# Tuning an antibody Fv against an IS408-type helix-turn-helix protein

The target was a bacterial HTH IS408-type domain-containing protein, possibly just one domain of it. The binding site spanned helical surfaces and adjoining loops, with a mix of charged, polar and hydrophobic side chains.

Target sequence: MATKRIAMRQLREILRLRLHAKLSMRQIKDSLRLSLGAIQKAVSKAEELDLHWDTIEQLDNTQLAAKIYPQADSVKSSTKVLPDWVEVYQELQI

Starting Fv, heavy and light variable domains: VH: DVQLKQSGPGLVQPSQSLSITCTVSGFSLTSYSVHWVRQSPGKGLEWLGVILSDGTPNYNAAFISRLTISKDNSKSQVFFKMNSLQANDTGIYYCGRLSKNGAMDYWGQGTSVTVSS VL: DIQMTQTTSSLSASLGDRVTISCRASQDIYNFLNWYQQKPDGTVKLLIYYASQLQSGVPSRFSGSGSGTDYSLTISNLEQEDIATYFCQQSLRLSRTFGGGTKLEIK

This is the structural model for those sequences.
Amino acid sequence: MATKRIAMRQLREILRLRLHAKLSMRQIKDSLRLSLGAIQKAVSKAEELDLHWDTIEQLDNTQLAAKIYPQADSVKSSTKVLPDWVEVYQELQI
Amino acid sequence: DVQLKQSGPGLVQPSQSLSITCTVSGFSLTSYSVHWVRQSPGKGLEWLGVILSDGTPNYNAAFISRLTISKDNSKSQVFFKMNSLQANDTGIYYCGRLSKNGAMDYWGQGTSVTVSS
Amino acid sequence: DIQMTQTTSSLSASLGDRVTISCRASQDIYNFLNWYQQKPDGTVKLLIYYASQLQSGVPSRFSGSGSGTDYSLTISNLEQEDIATYFCQQSLRLSRTFGGGTKLEIK
């Protein structure tokens, strides 16, 4: 399955609906019209990390992306291992 | 008042098991996760694992084969069990609550564990 | 694994001094950095979370700063009760890692 690179606004809404509003995965999918895979990846990571909505509201987009979409290594040199959120954020800026 | 009180034996023979009970008050185990950390002379502070509010445990990969963390929400108790202790497992073992901001804001008093040879 | 380094293992200062304890991460941790105080009796207390946010009930003479890989804890106007070992911790990953600690002694 290809990595789903969603906008940070969509990521925040997924997490709000799951962690704040307490919706099920199916309810979130129906509400946002996103693939279940993208929703499940974000929600599963947030639950594993025990992220609370209060924390998420305080994070900027770089910090939230670093939590949800961690890189396997921390190489800062431009390589193809750059964090997905950086690439997605830059492509989706409007 | 948020408190975590630890109980369990302090002296353990090699290859035996360590059991620690962390009894919490002032908060619900259904609302906060409880993390486990140890401090040893050789490795300092090490994160060992967590029991999440929903009852899911997660473990440090180095300990997953011999560590079990569980809880009883109604008794406000978290249970830590580690098998096959060796001398380098000597240290102080702590339980702690994870705050809504992602840090351990309240810690138990610590359980000093000595593994005699 | 993210390694956390506190190069100063012990530090001596006088009452009323200002001290700074350094912590370095092996990679960017995006301000997911906590500071803890461990008293000689083994009790542990959260001081700073999120690199710079003061935990409720902690005296304002404690402050945190830094970003990226380099972080610091500053204690102004040292008091006798500040005798302790101070640990940094990254909380970017579920598997937390800690610095080696800096033991503070009062002259």

All structures and binding effects here came from computation, with nothing measured at the bench. Numbering is sequential along each chain and does not follow an antibody scheme. Each candidate was compared with the baseline, meaning the best design up to that point.

## CDR-H3 and CDR-L1 against the target's loop and helix

The first candidate carried heavy-chain Leu98Tyr in CDR-H3, where the leucine rested against the target's Asp50. Predicted affinity fell sharply. No reliable bound structure emerged, so the tyrosine's contacts were unknown. Its longer, rigid side chain may not have fitted the space that leucine occupied.

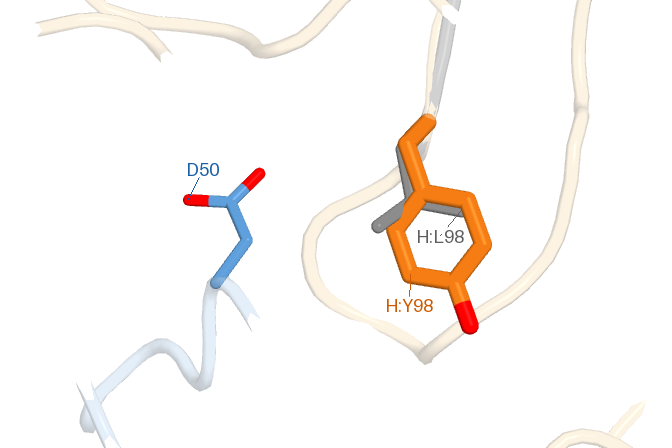
Heavy-chain Leu98Tyr overlaid on the earlier pose near target Asp50, with the old side chain gray, the new one orange and target residues blue. Only one of the repeated predictions is pictured each time, with dashes for its possible hydrogen bonds; the discussion ignores those that don't recur across predictions.

Light-chain Tyr30Ile changed a CDR-L1 residue that lay against the target's Thr62 and Ala66 and formed a backbone hydrogen bond with its Gln63. The mutation was predicted to be severely damaging, and the complex could not be modelled with confidence. A short, branched isoleucine probably could not cover the helix surface as the flat ring had.

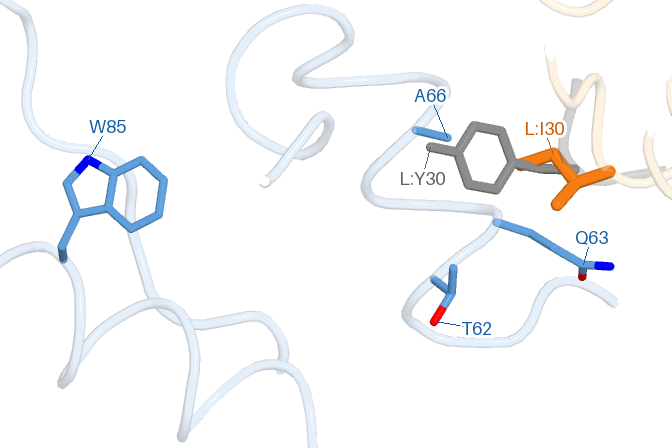
Light-chain Tyr30Ile with target Thr62, Gln63, Ala66 and Trp85.

Nearby, light-chain Phe32Arg replaced a ring nestled among the target's Leu59, Gln63 and Lys67. This was expected to reduce affinity greatly. The binding mode became uncertain, but a plausible explanation was that arginine gave up hydrophobic packing while bringing a positive charge toward the target's lysine.

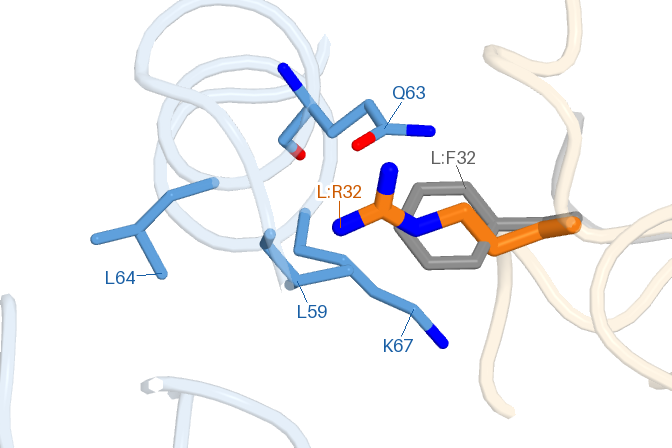
Light-chain Phe32Arg overlaid on the earlier pose, with target Leu59, Gln63, Leu64 and Lys67.

Heavy-chain Gly102Asp added a side chain to CDR-H3 where the glycine only grazed the target's Thr55. Predicted affinity rose substantially, and this candidate became the baseline. The aspartate formed a salt bridge with the target's Lys67. In the starting design that lysine had backbone hydrogen bonds with CDR-L3 but also sat close to the positive light-chain Arg96, so a negative partner was likely just what the area had lacked.

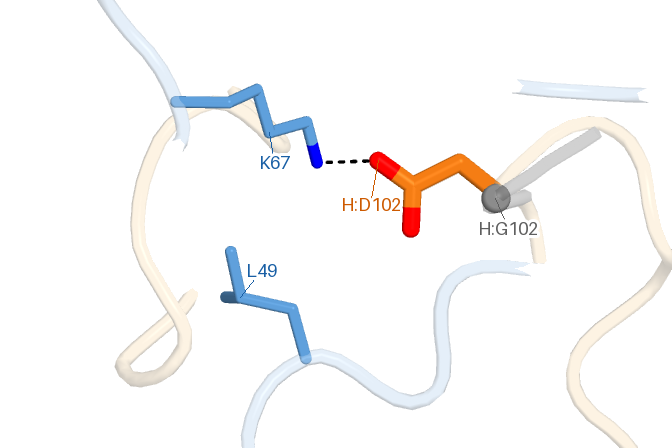
Heavy-chain Gly102Asp with target Leu49 and Lys67.

## CDR-L3 and the heavy-chain contacts around target Asp50 and His52

Light-chain Arg93Leu altered a CDR-L3 residue that leaned on the target's Pro70. It was predicted to be highly damaging. Leucine still met the proline, but across the interface heavy-chain Asn101 lost its hydrogen bond to the target's Gln58. That suggested a small shift in how the Fv sat, although the local contacts did not explain so large a penalty.

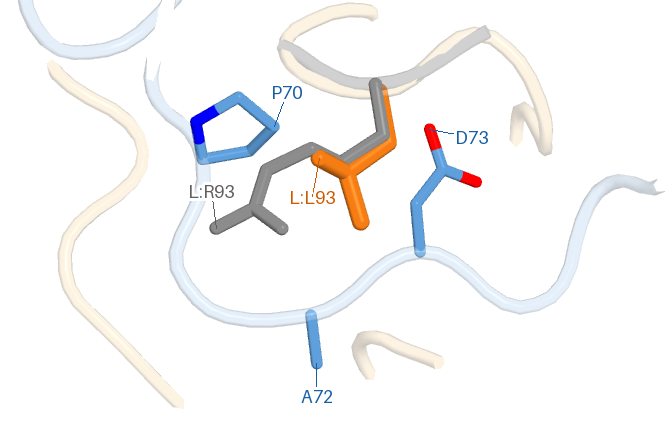
Light-chain Arg93Leu, with the earlier binder overlaid on the new pose, beside target Pro70, Ala72 and Asp73.

In CDR-H1, heavy-chain Ser33Gly removed a hydroxyl that was hydrogen-bonded to the target's Asp50. The mutation was expected to enhance affinity and was carried forward alongside heavy-chain Asp102. Glycine made only marginal contact with the aspartate, while heavy-chain Lys100 gained a salt bridge to the target's Asp54. The extra room or flexibility may have let the heavy chain settle into a better position, so a hydrogen bond in a model is not always worth preserving.

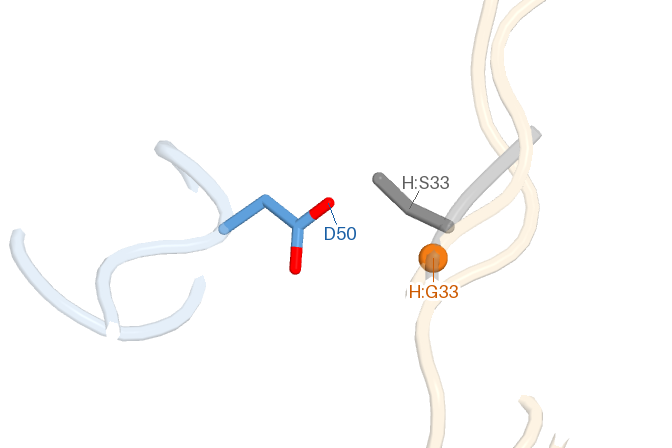
Heavy-chain Ser33Gly with target Asp50.

The next candidate, light-chain Leu92Phe, enlarged a side chain that sat against the target's Ala66 and Lys67. Predicted affinity dropped steeply. Phenylalanine touched the same residues, so the contacts offered no clear cause. The ring may simply have matched that surface less well than leucine.

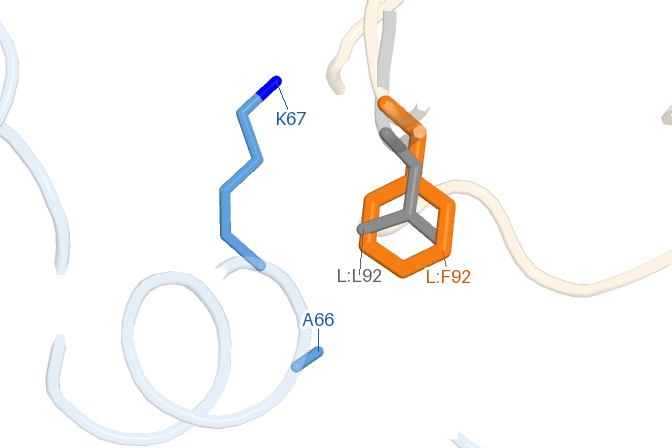
Light-chain Leu92Phe with target Ala66 and Lys67.

Heavy-chain Lys100Ser shortened a residue that lay along the target's His52 and Asp54, paired its charge with Asp54, and made backbone hydrogen bonds with Thr55 and Gln58. The change was expected to reduce affinity. Serine kept the backbone bonds and the histidine contact but lost both the packing and the salt bridge at Asp54. The lysine's reach and charge therefore seemed to add something beyond what the loop backbone supplied.

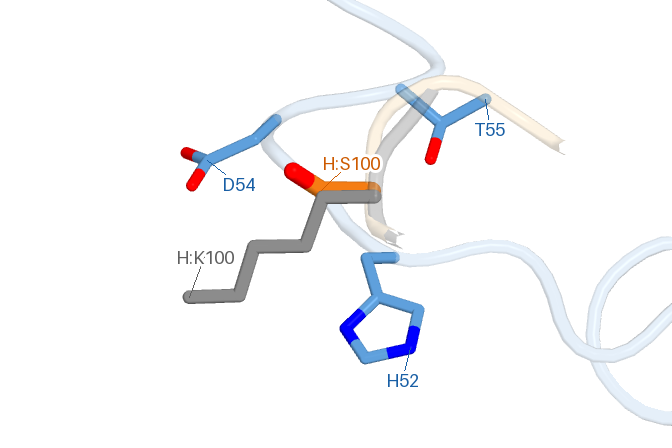
Heavy-chain Lys100Ser with target His52, Asp54 and Thr55.

One position earlier, heavy-chain Ser99Tyr replaced a serine that just brushed the target's His52. A large loss of affinity was predicted, and no dependable pose was found. The bulky ring might have disturbed the shape of CDR-H3, whose neighbouring residues made important contacts. Little contact with the target did not necessarily mean there was room to grow.

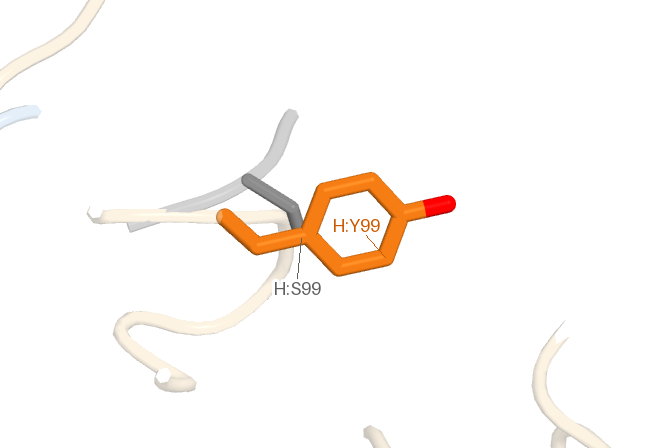
Heavy-chain Ser99Tyr overlaid on the earlier pose, with no target residue close enough to draw.

## The light-chain loops along the target's helices

Light-chain Arg96Trp exchanged an arginine that hydrogen-bonded to the backbone of the target's Leu49 but also lay near the like-charged Lys67. The swap was predicted to be very damaging. Tryptophan made no consistent contact with the target, and light-chain Leu94 moved from the target's Glu48 to its Leu49. The large indole may have displaced CDR-L3, outweighing any relief from charge repulsion.

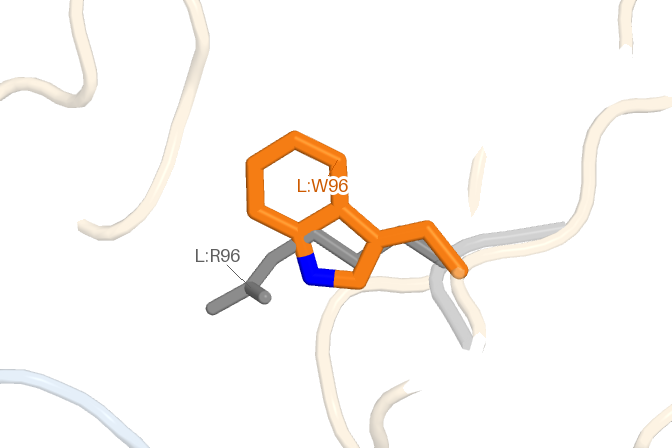
Light-chain Arg96Trp, with the earlier binder overlaid on the new pose and no target residue close enough to draw.

Back in CDR-L1, light-chain Asn31Tyr changed a residue that only skimmed the target's Gln63. Predicted affinity fell. The tyrosine gained no real grip on the glutamine, while heavy-chain Lys100 traded its salt bridge with the target's Asp54 for a hydrogen bond to His52. The added bulk may have nudged the pose enough to weaken a distant interaction.

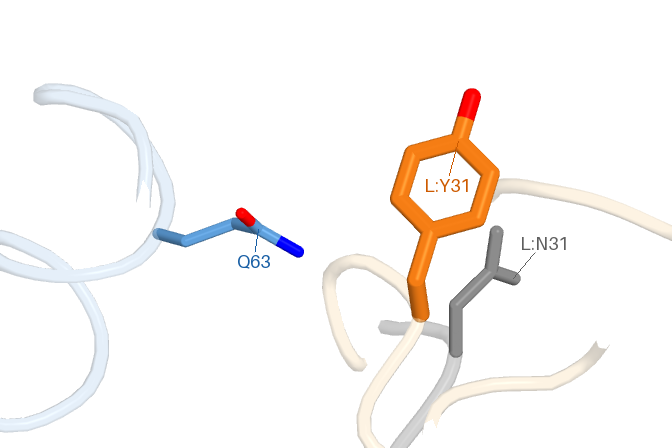
Light-chain Asn31Tyr with target Gln63.

Light-chain Leu94Tyr put a ring where leucine had rested on the target's Glu48. This candidate was expected to reduce affinity markedly. Its bound arrangement was too uncertain to read contacts from, though crowding against the end of the target helix was one possible cause.

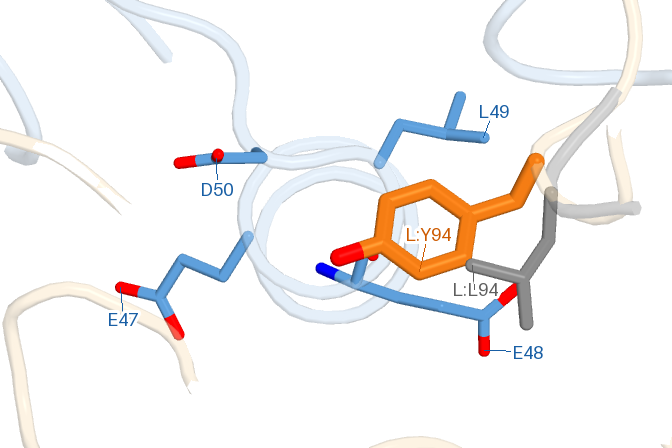
Light-chain Leu94Tyr overlaid on the earlier pose, with target Glu47, Glu48, Leu49 and Asp50.

In CDR-L2, light-chain Tyr50Phe took the hydroxyl off a ring that pressed against the target's Gln58 and Leu59. It was predicted to be advantageous and joined the two heavy-chain mutations in the baseline. Phenylalanine kept the same packing, and CDR-H3 engaged more closely. Heavy-chain Leu98 gained a backbone hydrogen bond with the target's His52, heavy-chain Lys100 formed a backbone-to-backbone bond with its Thr55, and heavy-chain Asp102 packed against that same threonine. The hydroxyl had perhaps obstructed a snugger fit, or been costly to bury.

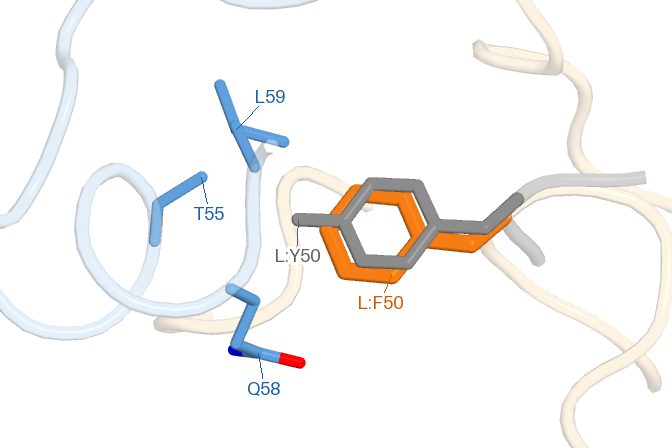
Light-chain Tyr50Phe with target Thr55, Gln58 and Leu59.

Further along that loop, light-chain Gln53Arg changed a residue with no persistent target contact. Predicted affinity was essentially unchanged, so the baseline stayed. Arginine reached the target's Gln58 only glancingly and formed no salt bridge, as might be expected at the rim of the interface.

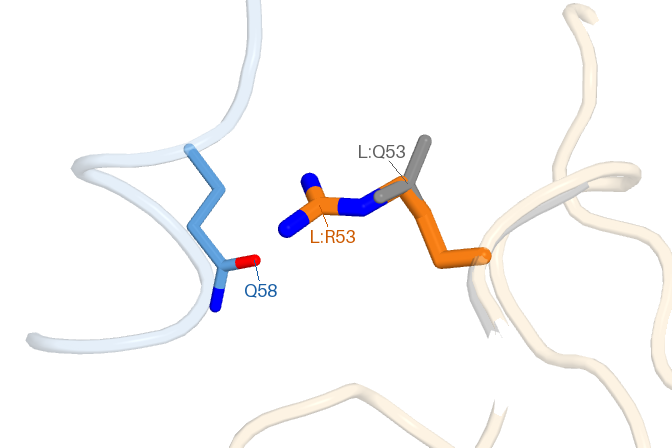
Light-chain Gln53Arg with target Gln58.

Light-chain Asn31Gly removed the side chain that made faint contact with the target's Gln63. The mutation was predicted to be tolerated, with no clear gain, and was not retained. Glycine had no lasting contact with the target. Together with the tyrosine result, this suggested that the asparagine contributed little but that bulk at this position could still interfere.

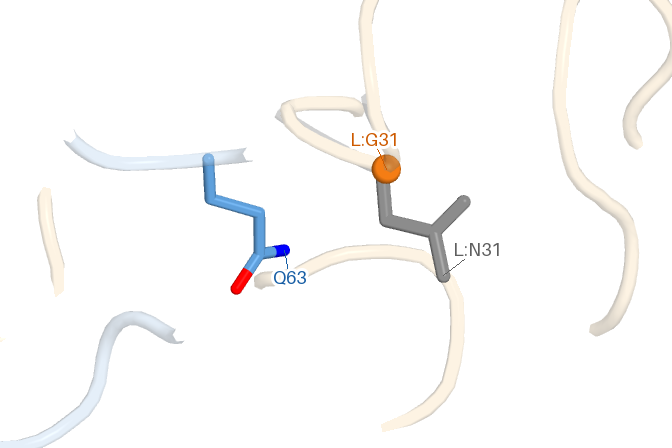
Light-chain Asn31Gly with target Gln63.

Light-chain Arg96Phe revisited the arginine that bonded to the backbone of the target's Leu49 and sat near its Lys67. Predicted affinity held about level, and the baseline was kept. Phenylalanine touched Leu49 only lightly, so losing the hydrogen bond may have been balanced by losing the repulsion. Arginine was apparently not essential, which pointed to size or shape as the trouble with tryptophan, although the two rings were tested on different baselines.

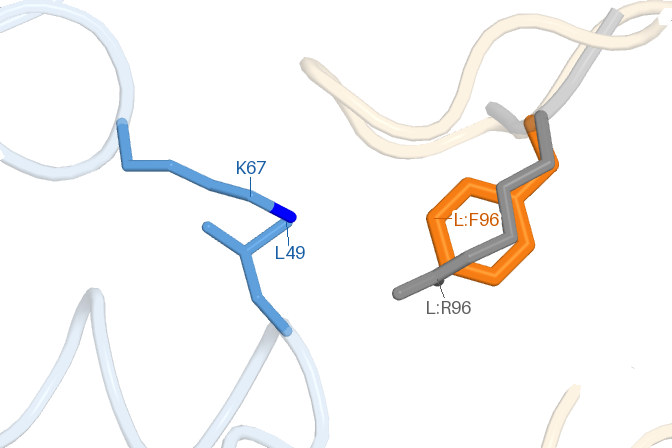
Light-chain Arg96Phe with target Leu49 and Lys67.

## The assembled interface

The best design combined heavy-chain Ser33Gly/Gly102Asp with light-chain Tyr50Phe. Its predicted affinity was far above that of the starting Fv, and its interface was modelled with confidence.

Final sequence: VH: DVQLKQSGPGLVQPSQSLSITCTVSGFSLTSYGVHWVRQSPGKGLEWLGVILSDGTPNYNAAFISRLTISKDNSKSQVFFKMNSLQANDTGIYYCGRLSKNDAMDYWGQGTSVTVSS VL: DIQMTQTTSSLSASLGDRVTISCRASQDIYNFLNWYQQKPDGTVKLLIYFASQLQSGVPSRFSGSGSGTDYSLTISNLEQEDIATYFCQQSLRLSRTFGGGTKLEIK

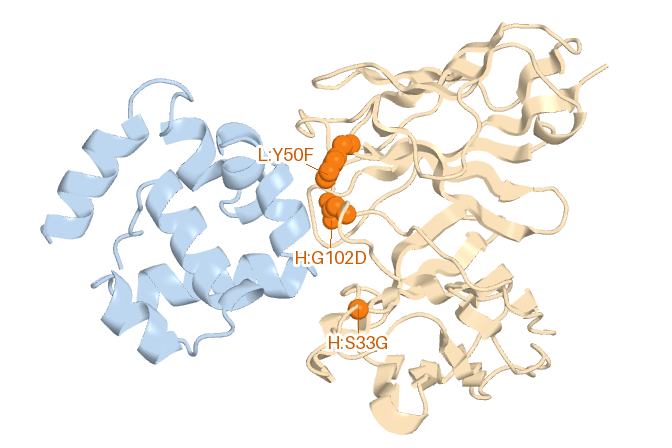
The whole final complex, with the target pale blue, the binder pale orange and the side chains that differ from the start as orange spheres.

On the heavy chain, the predictions favored complementary charges in CDR-H3: Asp102 for the target's Lys67, and a long, positive Lys100 for its Asp54. That loop also made hydrogen bonds with the target's His52, Thr55 and Gln58, many through backbone atoms, and did better with a small serine than a tyrosine at heavy-chain position 99. Around the target's Asp50, the preferred arrangement was heavy-chain Leu98 and Gly33, with heavy-chain Leu52 packing alongside and heavy-chain His35 supplying a hydrogen bond.

On the light chain, they favored aromatic rings at Tyr30, Phe32 and Phe50 to cover the target from Gln58 to Lys67, with no hydroxyl on the last of these. CDR-L3 did best with leucines at 92 and 94, and with Arg93, which in the final model lay on the target's Pro70 and bonded to the backbone of its Ala66. Light-chain positions 31, 53 and 96 had some latitude, accepting glycine, arginine and phenylalanine respectively.

The predictions argued against swapping the tested interface leucines for rings, adding bulk at heavy-chain 99 or light-chain 31, placing tryptophan at light-chain 96, or putting a positive charge at light-chain 32. They favored small changes that paired a target charge or appeared to let the existing loops sit closer.